The target was a GyrI-like domain-containing protein from a Chloroflexota bacterium. Its binding site was a hydrophobic patch formed by helices and strands, bordered by loops and charged side chains.

Target sequence: MTNDGLVRLDPIDVMYVRDVGSPGAEAFAELEAAVGLRGRRFYGVFDPRSARYRACVRRHQDDDPAGLGLRGATIAGGLYATERLRGDYDELIARIAPTFEAMVARHGGDPARPSIEFYRRHDEIVLYLPVSES

The starting design was a 93-residue minibinder: SDEDDDEDLTEDDKGSFPVYAFRALHEFKVLARQAAEAESDEVREDKARQARRLAEFLLKRIAEYEAQGNSDPSQRDLFAIAKKAAEEWLAAN

Predicted starting complex, target first:
């Protein structure tokens, strides 16, 4: 059952422009200008220890981050709580923070790994909250 | 349906999504509201400046995307909504 609230993720190799203090359209726009939209997967990655956010795109084998003016990183694998947000695009962003708060209340959280916003489709964002294994 | 899980991975149709348009529209609306609700001219002008910059950035990026010929009907509807919001605010402010 994929929606029983927990999934195990493989590590995800990504590229990003820079760390920012809050999510922002400018970082995503710079990233999208560098790599284009076609065939690309975009993530918001928030590190709760540093309070830093990264607008990320999944790295393909052929990508050269330095040649694109981007930095490389890997999102850690492991156990994550997940929630799928569907709806109108202008409402989805506003639902992200409250949904993560509910996930933290329900599952706790592993502050050693970042939370993840996967911008899957125009009407769908998938949230991943890292959780400790017992 | 179950077979759609793997179709999300095709390069031609999946993953092509202008995240900046959703982020920018939301952030613009927040800043515009903060400007409208500000009690001081200093805060109002700061938030309005940020909202204007973001509205103009959004319009520029939508124009660039459309010039590339990557037009999906649902993306065009999204861009039309975002353009209308930005243009109306800029005209009023």
């Amino acid at each position: 059952m994929t929606n029983d609230g927990l999934v195990r993720l493989d590590p995800i190799d990504v590229m990003y422009v820079r760390d920012v203090g809050s999510p922002g359209a400018e970082a995503f726009a710079e990233l999208e200008a560098a790599v284009g939209l076609r065939g690309r997967r975009f993530y918001g990655v928030f590190d709760p220890r540093s309070a830093r956010y990264r607008a990320c795109v999944r790295r393909h084998q052929d990508d050269d981050p330095a040649g694109l003016g981007l930095r490389g990183a890997t999102i850690a694998g492991g156990l994550y709580a997940t929630e799928r947000l569907r709806g109108d695009y202008d409402e989805l962003i506003a639902r992200i923070a409250p949904t993560f708060e509910a996930m933290v209340a329900r599952h706790g959280g592993d502050p050693a790994r970042p939370s993840i916003e996967f911008y899957r489709r125009h009407d769908e964002i998938v949230l991943y909250l890292p959780v400790s294994e017992s | 349906s179950d077979e759609d899980d793997d179709e999300d991975l095709t390069e031609d149709d999946k993953g092509s999504f202008p995240v900046y348009a959703f982020r920018a529209l939301h952030e613009f609306k927040v800043l515009a509201r903060q400007a409208a609700e500000a009690e001081s001219d200093e805060v109002r002008e700061d938030k309005a400046r940020q909202a204007r910059r973001l509205a103009e950035f959004l319009l520029k990026r939508i124009a660039e995307y459309e010039a590339q010929g990557n037009s999906d009907p649902s993306q065009r509807d999204l861009f039309a909504i975002a353009k209308k919001a930005a243009e109306e605010w800029l005209a009023a402010n």

The binder laid its third helix across the site, with V19, Y20 and R23 around target F28. The preceding loop ran past target Y119, R121 and H122, and the acidic N-terminal region lay near several target arginines. All structures and outcomes here were predicted by computation, and none was measured.

## Mutant 1: R23K and R61L

The predicted interaction with the target suffered when R23K and R61L were made together. Binder R23 had rested against target A25, F28 and I93, formed a salt bridge with E117 and hydrogen-bonded to Y119, whereas binder R61 only grazed the surface. The mutant could not be placed reliably. Lysine keeps the charge but lacks arginine's flat, hydrogen-bonding guanidinium group, making R23K the likelier cause, though neither substitution was tested alone.

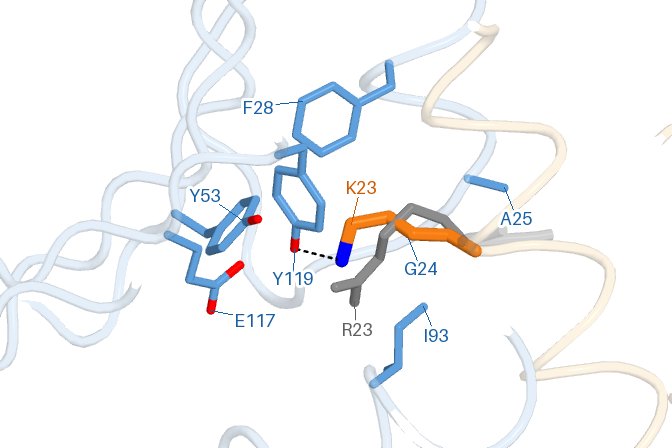
R23K near target F28, E117 and Y119, with the old side chain in gray, the new one in orange and target residues in blue. Only one of the repeated predictions is pictured each time, with dashes for its possible hydrogen bonds; the description keeps to bonds found in a majority of the models.

## Mutant 2: F17R

Swapped into the starting design, F17R did not appreciably alter predicted binding. In the binder's loop, F17 had lain against target Y119, R121 and H122. Arginine kept the R121 and H122 contacts but left Y119 and brought a like charge close to R121. The position apparently tolerated this, but the substitution was not kept.

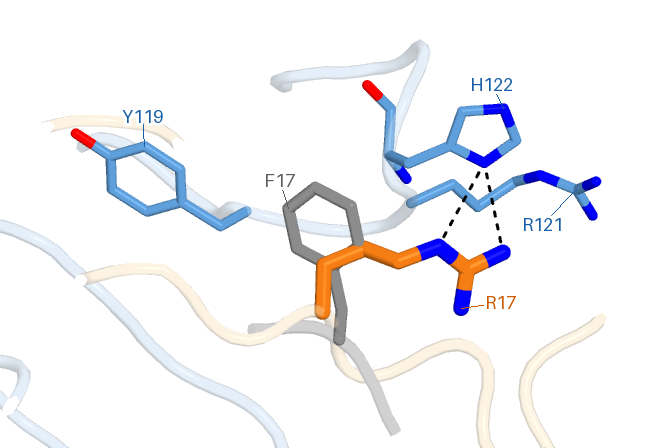
F17R beside target Y119, R121 and H122.

## Mutant 3: R53N

R53N made computed binding no different. The shorter, neutral asparagine removed a salt bridge from the binder's fourth helix to target E26. That pairing was either dispensable or offset by changes elsewhere, including a new bridge from binder D13 to target R121. R53 was retained.

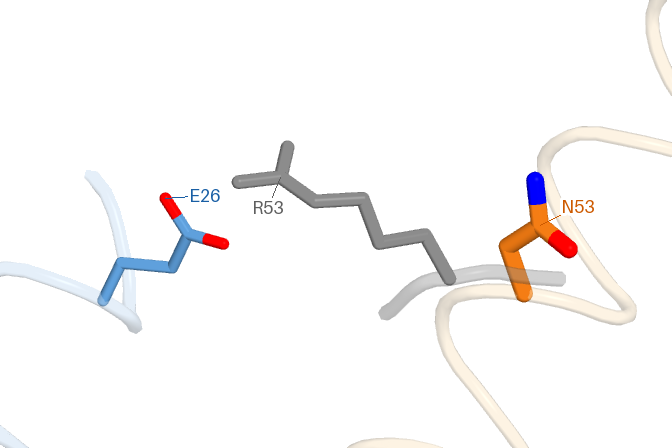
R53N with target E26.

## Mutant 4: D8E

The binder was altered by D8E, and its modelled grip stayed much as it was. The loop aspartate had paired with target R120 and R121, while glutamate, despite carrying the same charge, found no lasting partner. Those salt bridges seemed to contribute little, and the starting design stood.

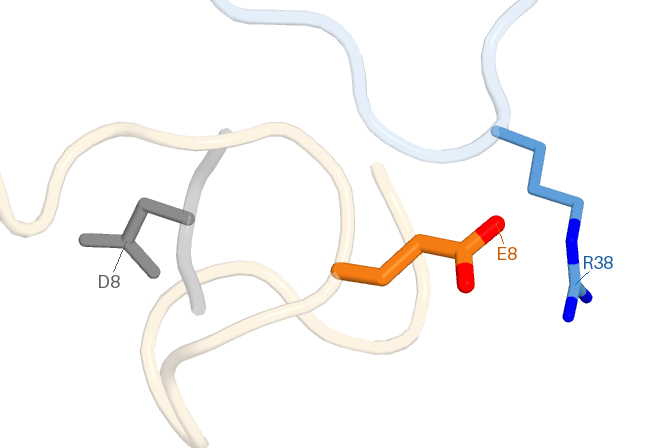
D8E near target R38, with the old binder superimposed on the new pose.

## Mutant 5: V19Y and L78V

With V19Y and L78V, predicted binding trailed that of the starting design. Binder V19 had nestled among target F28, F42 and Y119, its backbone hydrogen-bonded to E32, and L78 in the binder's fifth helix had touched target Y89. No dependable arrangement emerged for the mutant. Added bulk at 19 or lost reach at 78 could each have been responsible, and the pair was dropped.

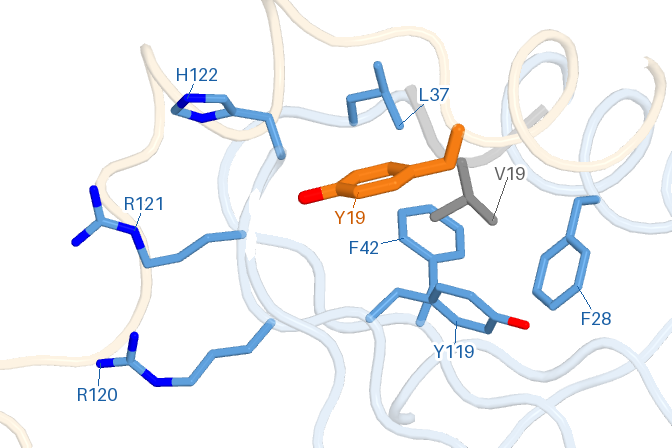
V19Y among target F28, L37, F42 and Y119.

## Mutant 6: V19Y

With V19Y alone, predicted recognition of the target was poorer, and again the complex was ill defined. The tyrosine therefore did harm without L78V. Its large ring and polar hydroxyl probably could not fit where valine sat among the target's aromatic side chains, so V19 stayed.

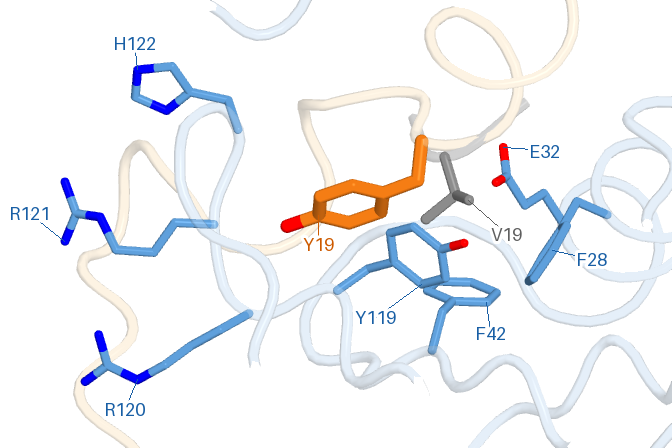
V19Y with target F28, E32, F42 and Y119.

## Mutant 7: V19M and K29I

The modelled interaction between the target and the V19M, K29I mutant suffered. Methionine is hydrophobic but longer than valine, and isoleucine cannot replace the salt bridge from binder K29 to target D90. The result was consistent with limited room at position 19, but with no trustworthy structure and two substitutions, the cause remained open. Neither was kept.

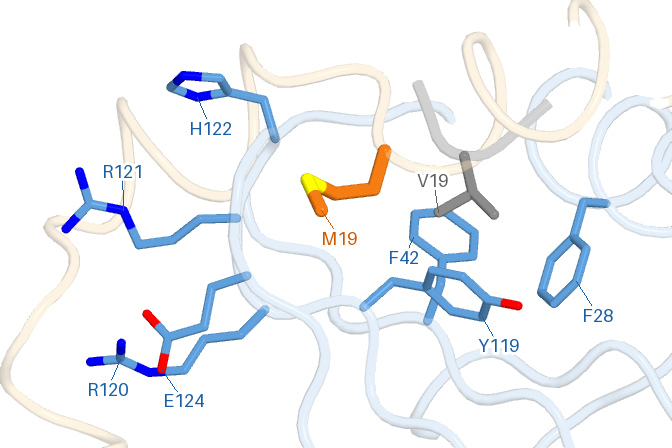
V19M among target F28, F42 and Y119.

## Mutant 8: L9E

Introduced into the starting design, L9E left predicted binding essentially unchanged. Neither side chain at this binder loop position engaged the target consistently. The bridge from binder R53 to target E26 disappeared, once more without evident cost. The starting design remained the best design so far.

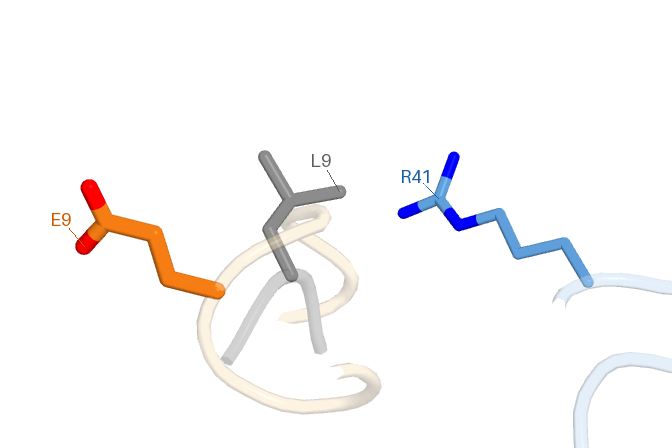
L9E near target R41.

## Mutant 9: Y20F

Y20F made predicted binding stronger. Both rings lay against target F28, A29 and E32, and the backbone hydrogen bond to E32 survived. Elsewhere, binder K14 reached target G39, and binder R61 hydrogen-bonded to the backbone of target A29. The unchanged local contacts did not explain the gain, although removing the hydroxyl may have spared the cost of partly burying a polar group. This became the best design so far.

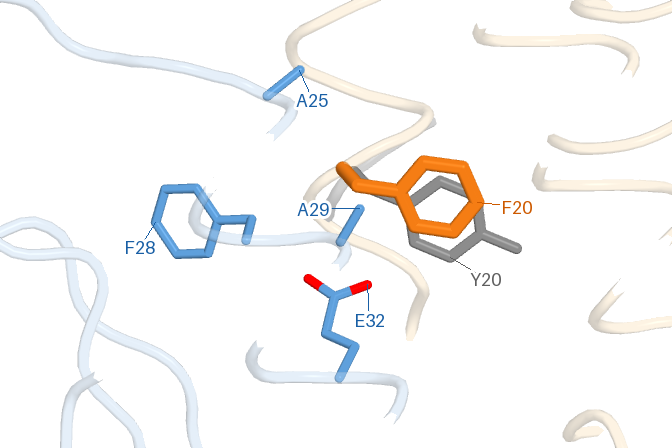
Y20F beside target A25, F28, A29 and E32.

## Mutant 10: E7W and F17E

E7W and F17E were added to the Y20F design, and its computed hold on the target remained about the same. Binder E7 had no settled partner, but in a shifted pose tryptophan lay among target residues including I12, Y43, Y80 and Y128. Binder E17 meanwhile gave up the contact with target Y119. The effects may have cancelled, or both may have been small, and neither substitution was carried forward.

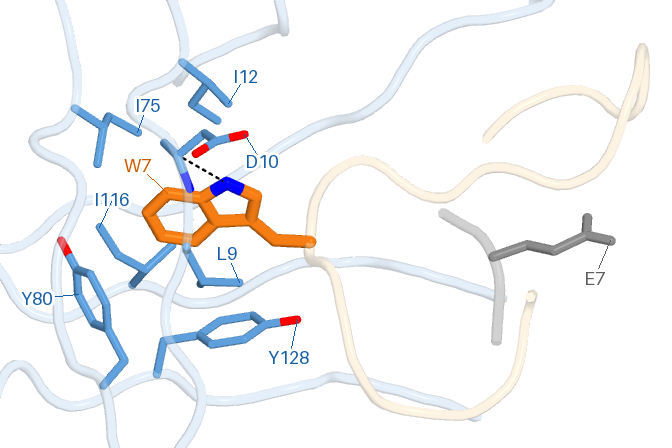
E7W among target I12, I75, Y80, I116 and Y128, with the old binder superimposed on the new pose.

## Mutant 11: F17V

Predicted binding by the F17V mutant far surpassed that of the best design so far. Valine stayed against target Y119 and R121 but released H122. The binder repositioned, bringing its K29 against target D90 and hydrogen-bonding its Q75 to the backbone of target L37. Since neither arginine nor glutamate had brought a gain, simply removing the ring seemed insufficient. A compact, branched hydrophobe may have let the loop seat better while preserving contact with target Y119. F17V was kept alongside Y20F.

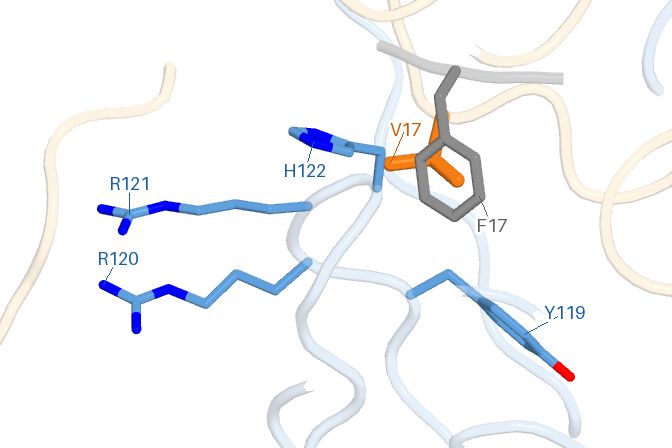
F17V with target Y119, R120, R121 and H122.

## Mutant 12: L25W and R53K

In the L25W, R53K mutant, modelled recognition of the target was far poorer. L25, in the binder's third helix, had leaned on target Y89, whereas tryptophan met the acidic D90 instead. The binder moved, and its P18 and Q75 lost their contacts with target L37. Binder position 53 was disengaged before and after, so I suspect the bulky indole, although it was not tested separately. Both substitutions were discarded.

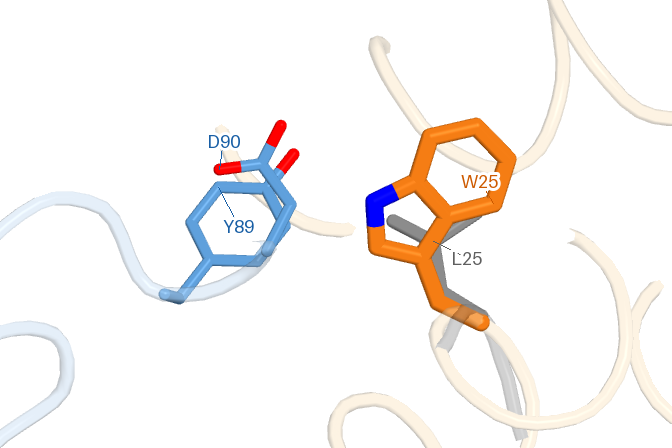
L25W beside target Y89 and D90.

## Mutant 13: E7Q

The predicted interaction was largely unaffected by E7Q. In the best design so far, E7 in the binder's first helix had come to pair with target R120 and R121. Neutral glutamine lost those bridges and only brushed target D10, while the backbone of binder D8 gained a hydrogen bond to target R41. This acidic stretch appeared to exchange partners easily, and E7 stayed.

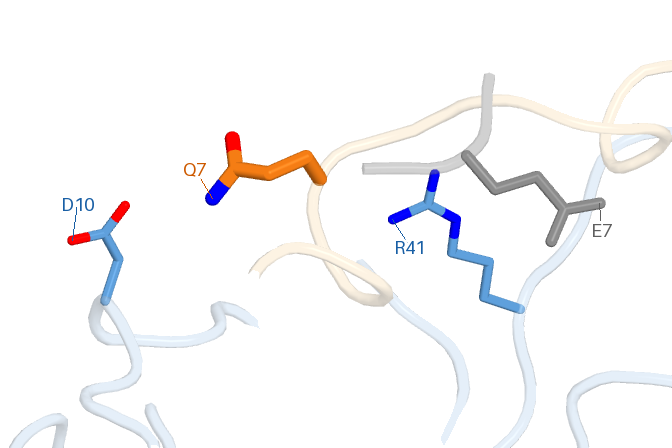
E7Q near target D10 and R41, with the old binder superimposed on the new pose.

## Mutant 14: L9Y

Placed in the best design so far, L9Y did not noticeably change computed binding. Binder L9 by then touched target R41, and tyrosine lay against target R121 instead. Trading one arginine for another seemed an even exchange, and leucine was retained.

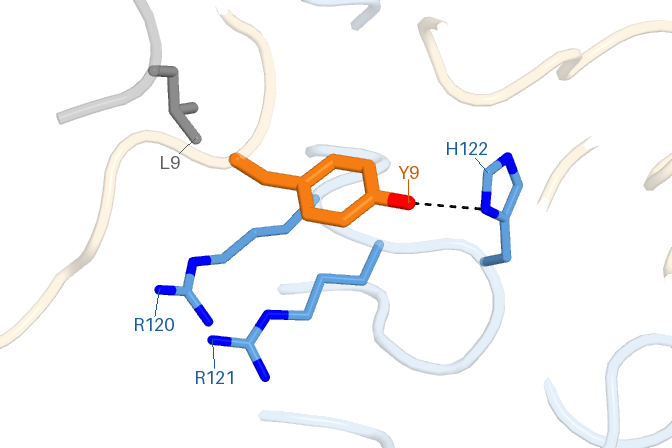
L9Y near target R120, R121 and H122, with the old binder superimposed on the new pose.

## Mutant 15: E11Q

E11Q made no real difference to predicted binding. Neither glutamate nor glutamine, in the binder's second helix, held a persistent target contact, so removing the charge presumably broke nothing important. The substitution was not adopted.

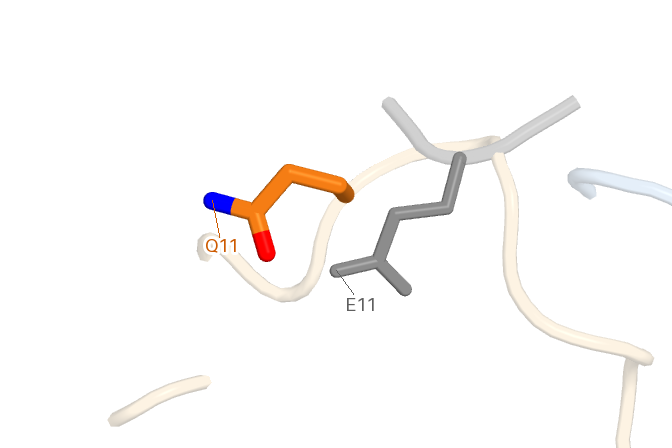
E11Q, with no target residue close enough to be drawn.

## Mutant 16: F22L and D72T

The binder was altered by F22L and D72T, and its predicted grip tightened. In the third helix, leucine kept phenylalanine's contacts with target Y89, I93 and Y119 but not H122. Binder D72, in a loop, had been free of the target, and threonine only skimmed target R38 and H122. The pose shifted, with binder D6 and D8 gaining salt bridges to target R41 and R121, respectively. A smaller hydrophobe at 22 may have fitted better, but the credit belonged to the pair, and both were carried forward.

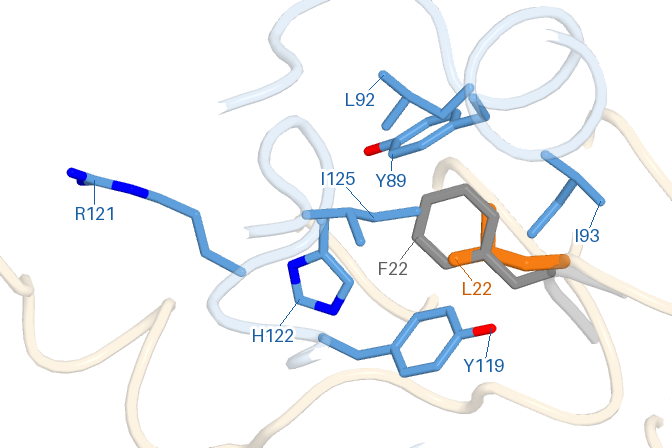
F22L among target Y89, I93, Y119 and H122.

## Mutant 17: H26Y

Computed binding by the H26Y mutant resembled that of the best design so far. Either ring on the binder's third helix covered target I93 and A94, suggesting that both suited this nonpolar surface. Binder S16 gained hydrogen bonds to the target backbone from L37 to G39 without a net benefit, and H26 stayed.

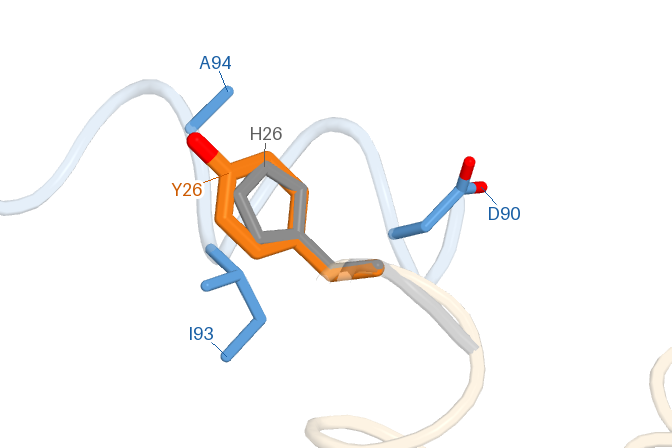
H26Y beside target D90, I93 and A94.

## Mutant 18: E11L and L78I

In the E11L, L78I mutant, predicted recognition was intact but no better. Binder E11 had scarcely reached target R38, whereas leucine settled against target R121 and H122. At binder position 78, isoleucine traded target Y89 for H122. Binder D12 also replaced D8 and D13 in pairing with target R121. The contacts seemed merely redistributed, and neither substitution was kept.

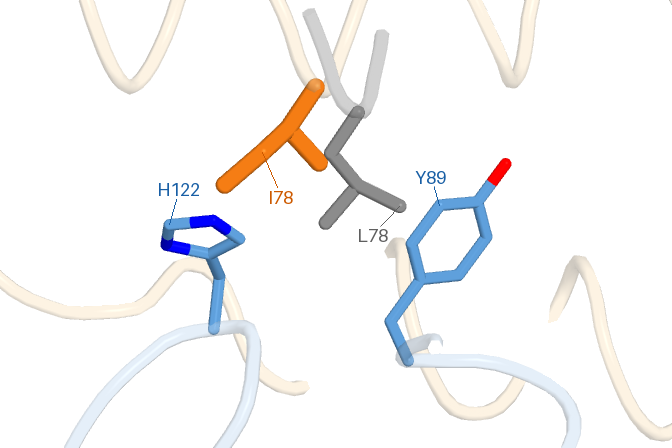
L78I with target Y89 and H122.

## The best design and what the target favored

The best design overall carried F17V, Y20F, F22L and D72T, and was predicted to bind far better than the start, with a confidently modelled interface.

Final sequence: SDEDDDEDLTEDDKGSVPVFALRALHEFKVLARQAAEAESDEVREDKARQARRLAEFLLKRIAEYEAQGNSTPSQRDLFAIAKKAAEEWLAAN

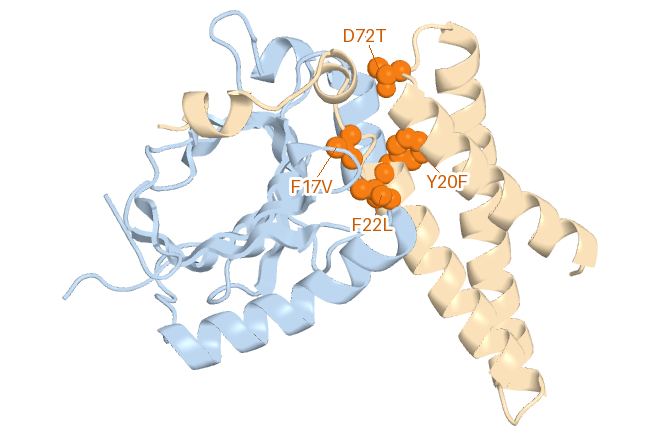
The whole final complex, with the target in pale blue, the binder in pale orange and the side chains that differ from the start as orange spheres.

The predictions favored an interface carried by the binder's third helix and the loop before it, with closely fitted hydrophobic side chains. That meant valine at 17 against target Y119 and R121, valine at 19 among target F28, F42 and Y119, and phenylalanine at 20 over target F28 and A29. Leucine at 22, against target Y89 and I93, was favored in company with T72. Binder R23 looked worth preserving for its combination of packing and polar bonds to target E117 and Y119, though that evidence came from a double mutant. Either histidine or tyrosine served at binder position 26.

The predictions argued against tyrosine at binder position 19 and, less certainly because each came with another substitution, methionine at 19, lysine at 23 and tryptophan at 25. Peripheral salt bridges and contacts from the binder's N-terminal region often came and went with little effect, so extra contacts alone were a poor guide. The modelled gains all involved trimming an aromatic side chain at the central patch while keeping a hydrophobic one in its place.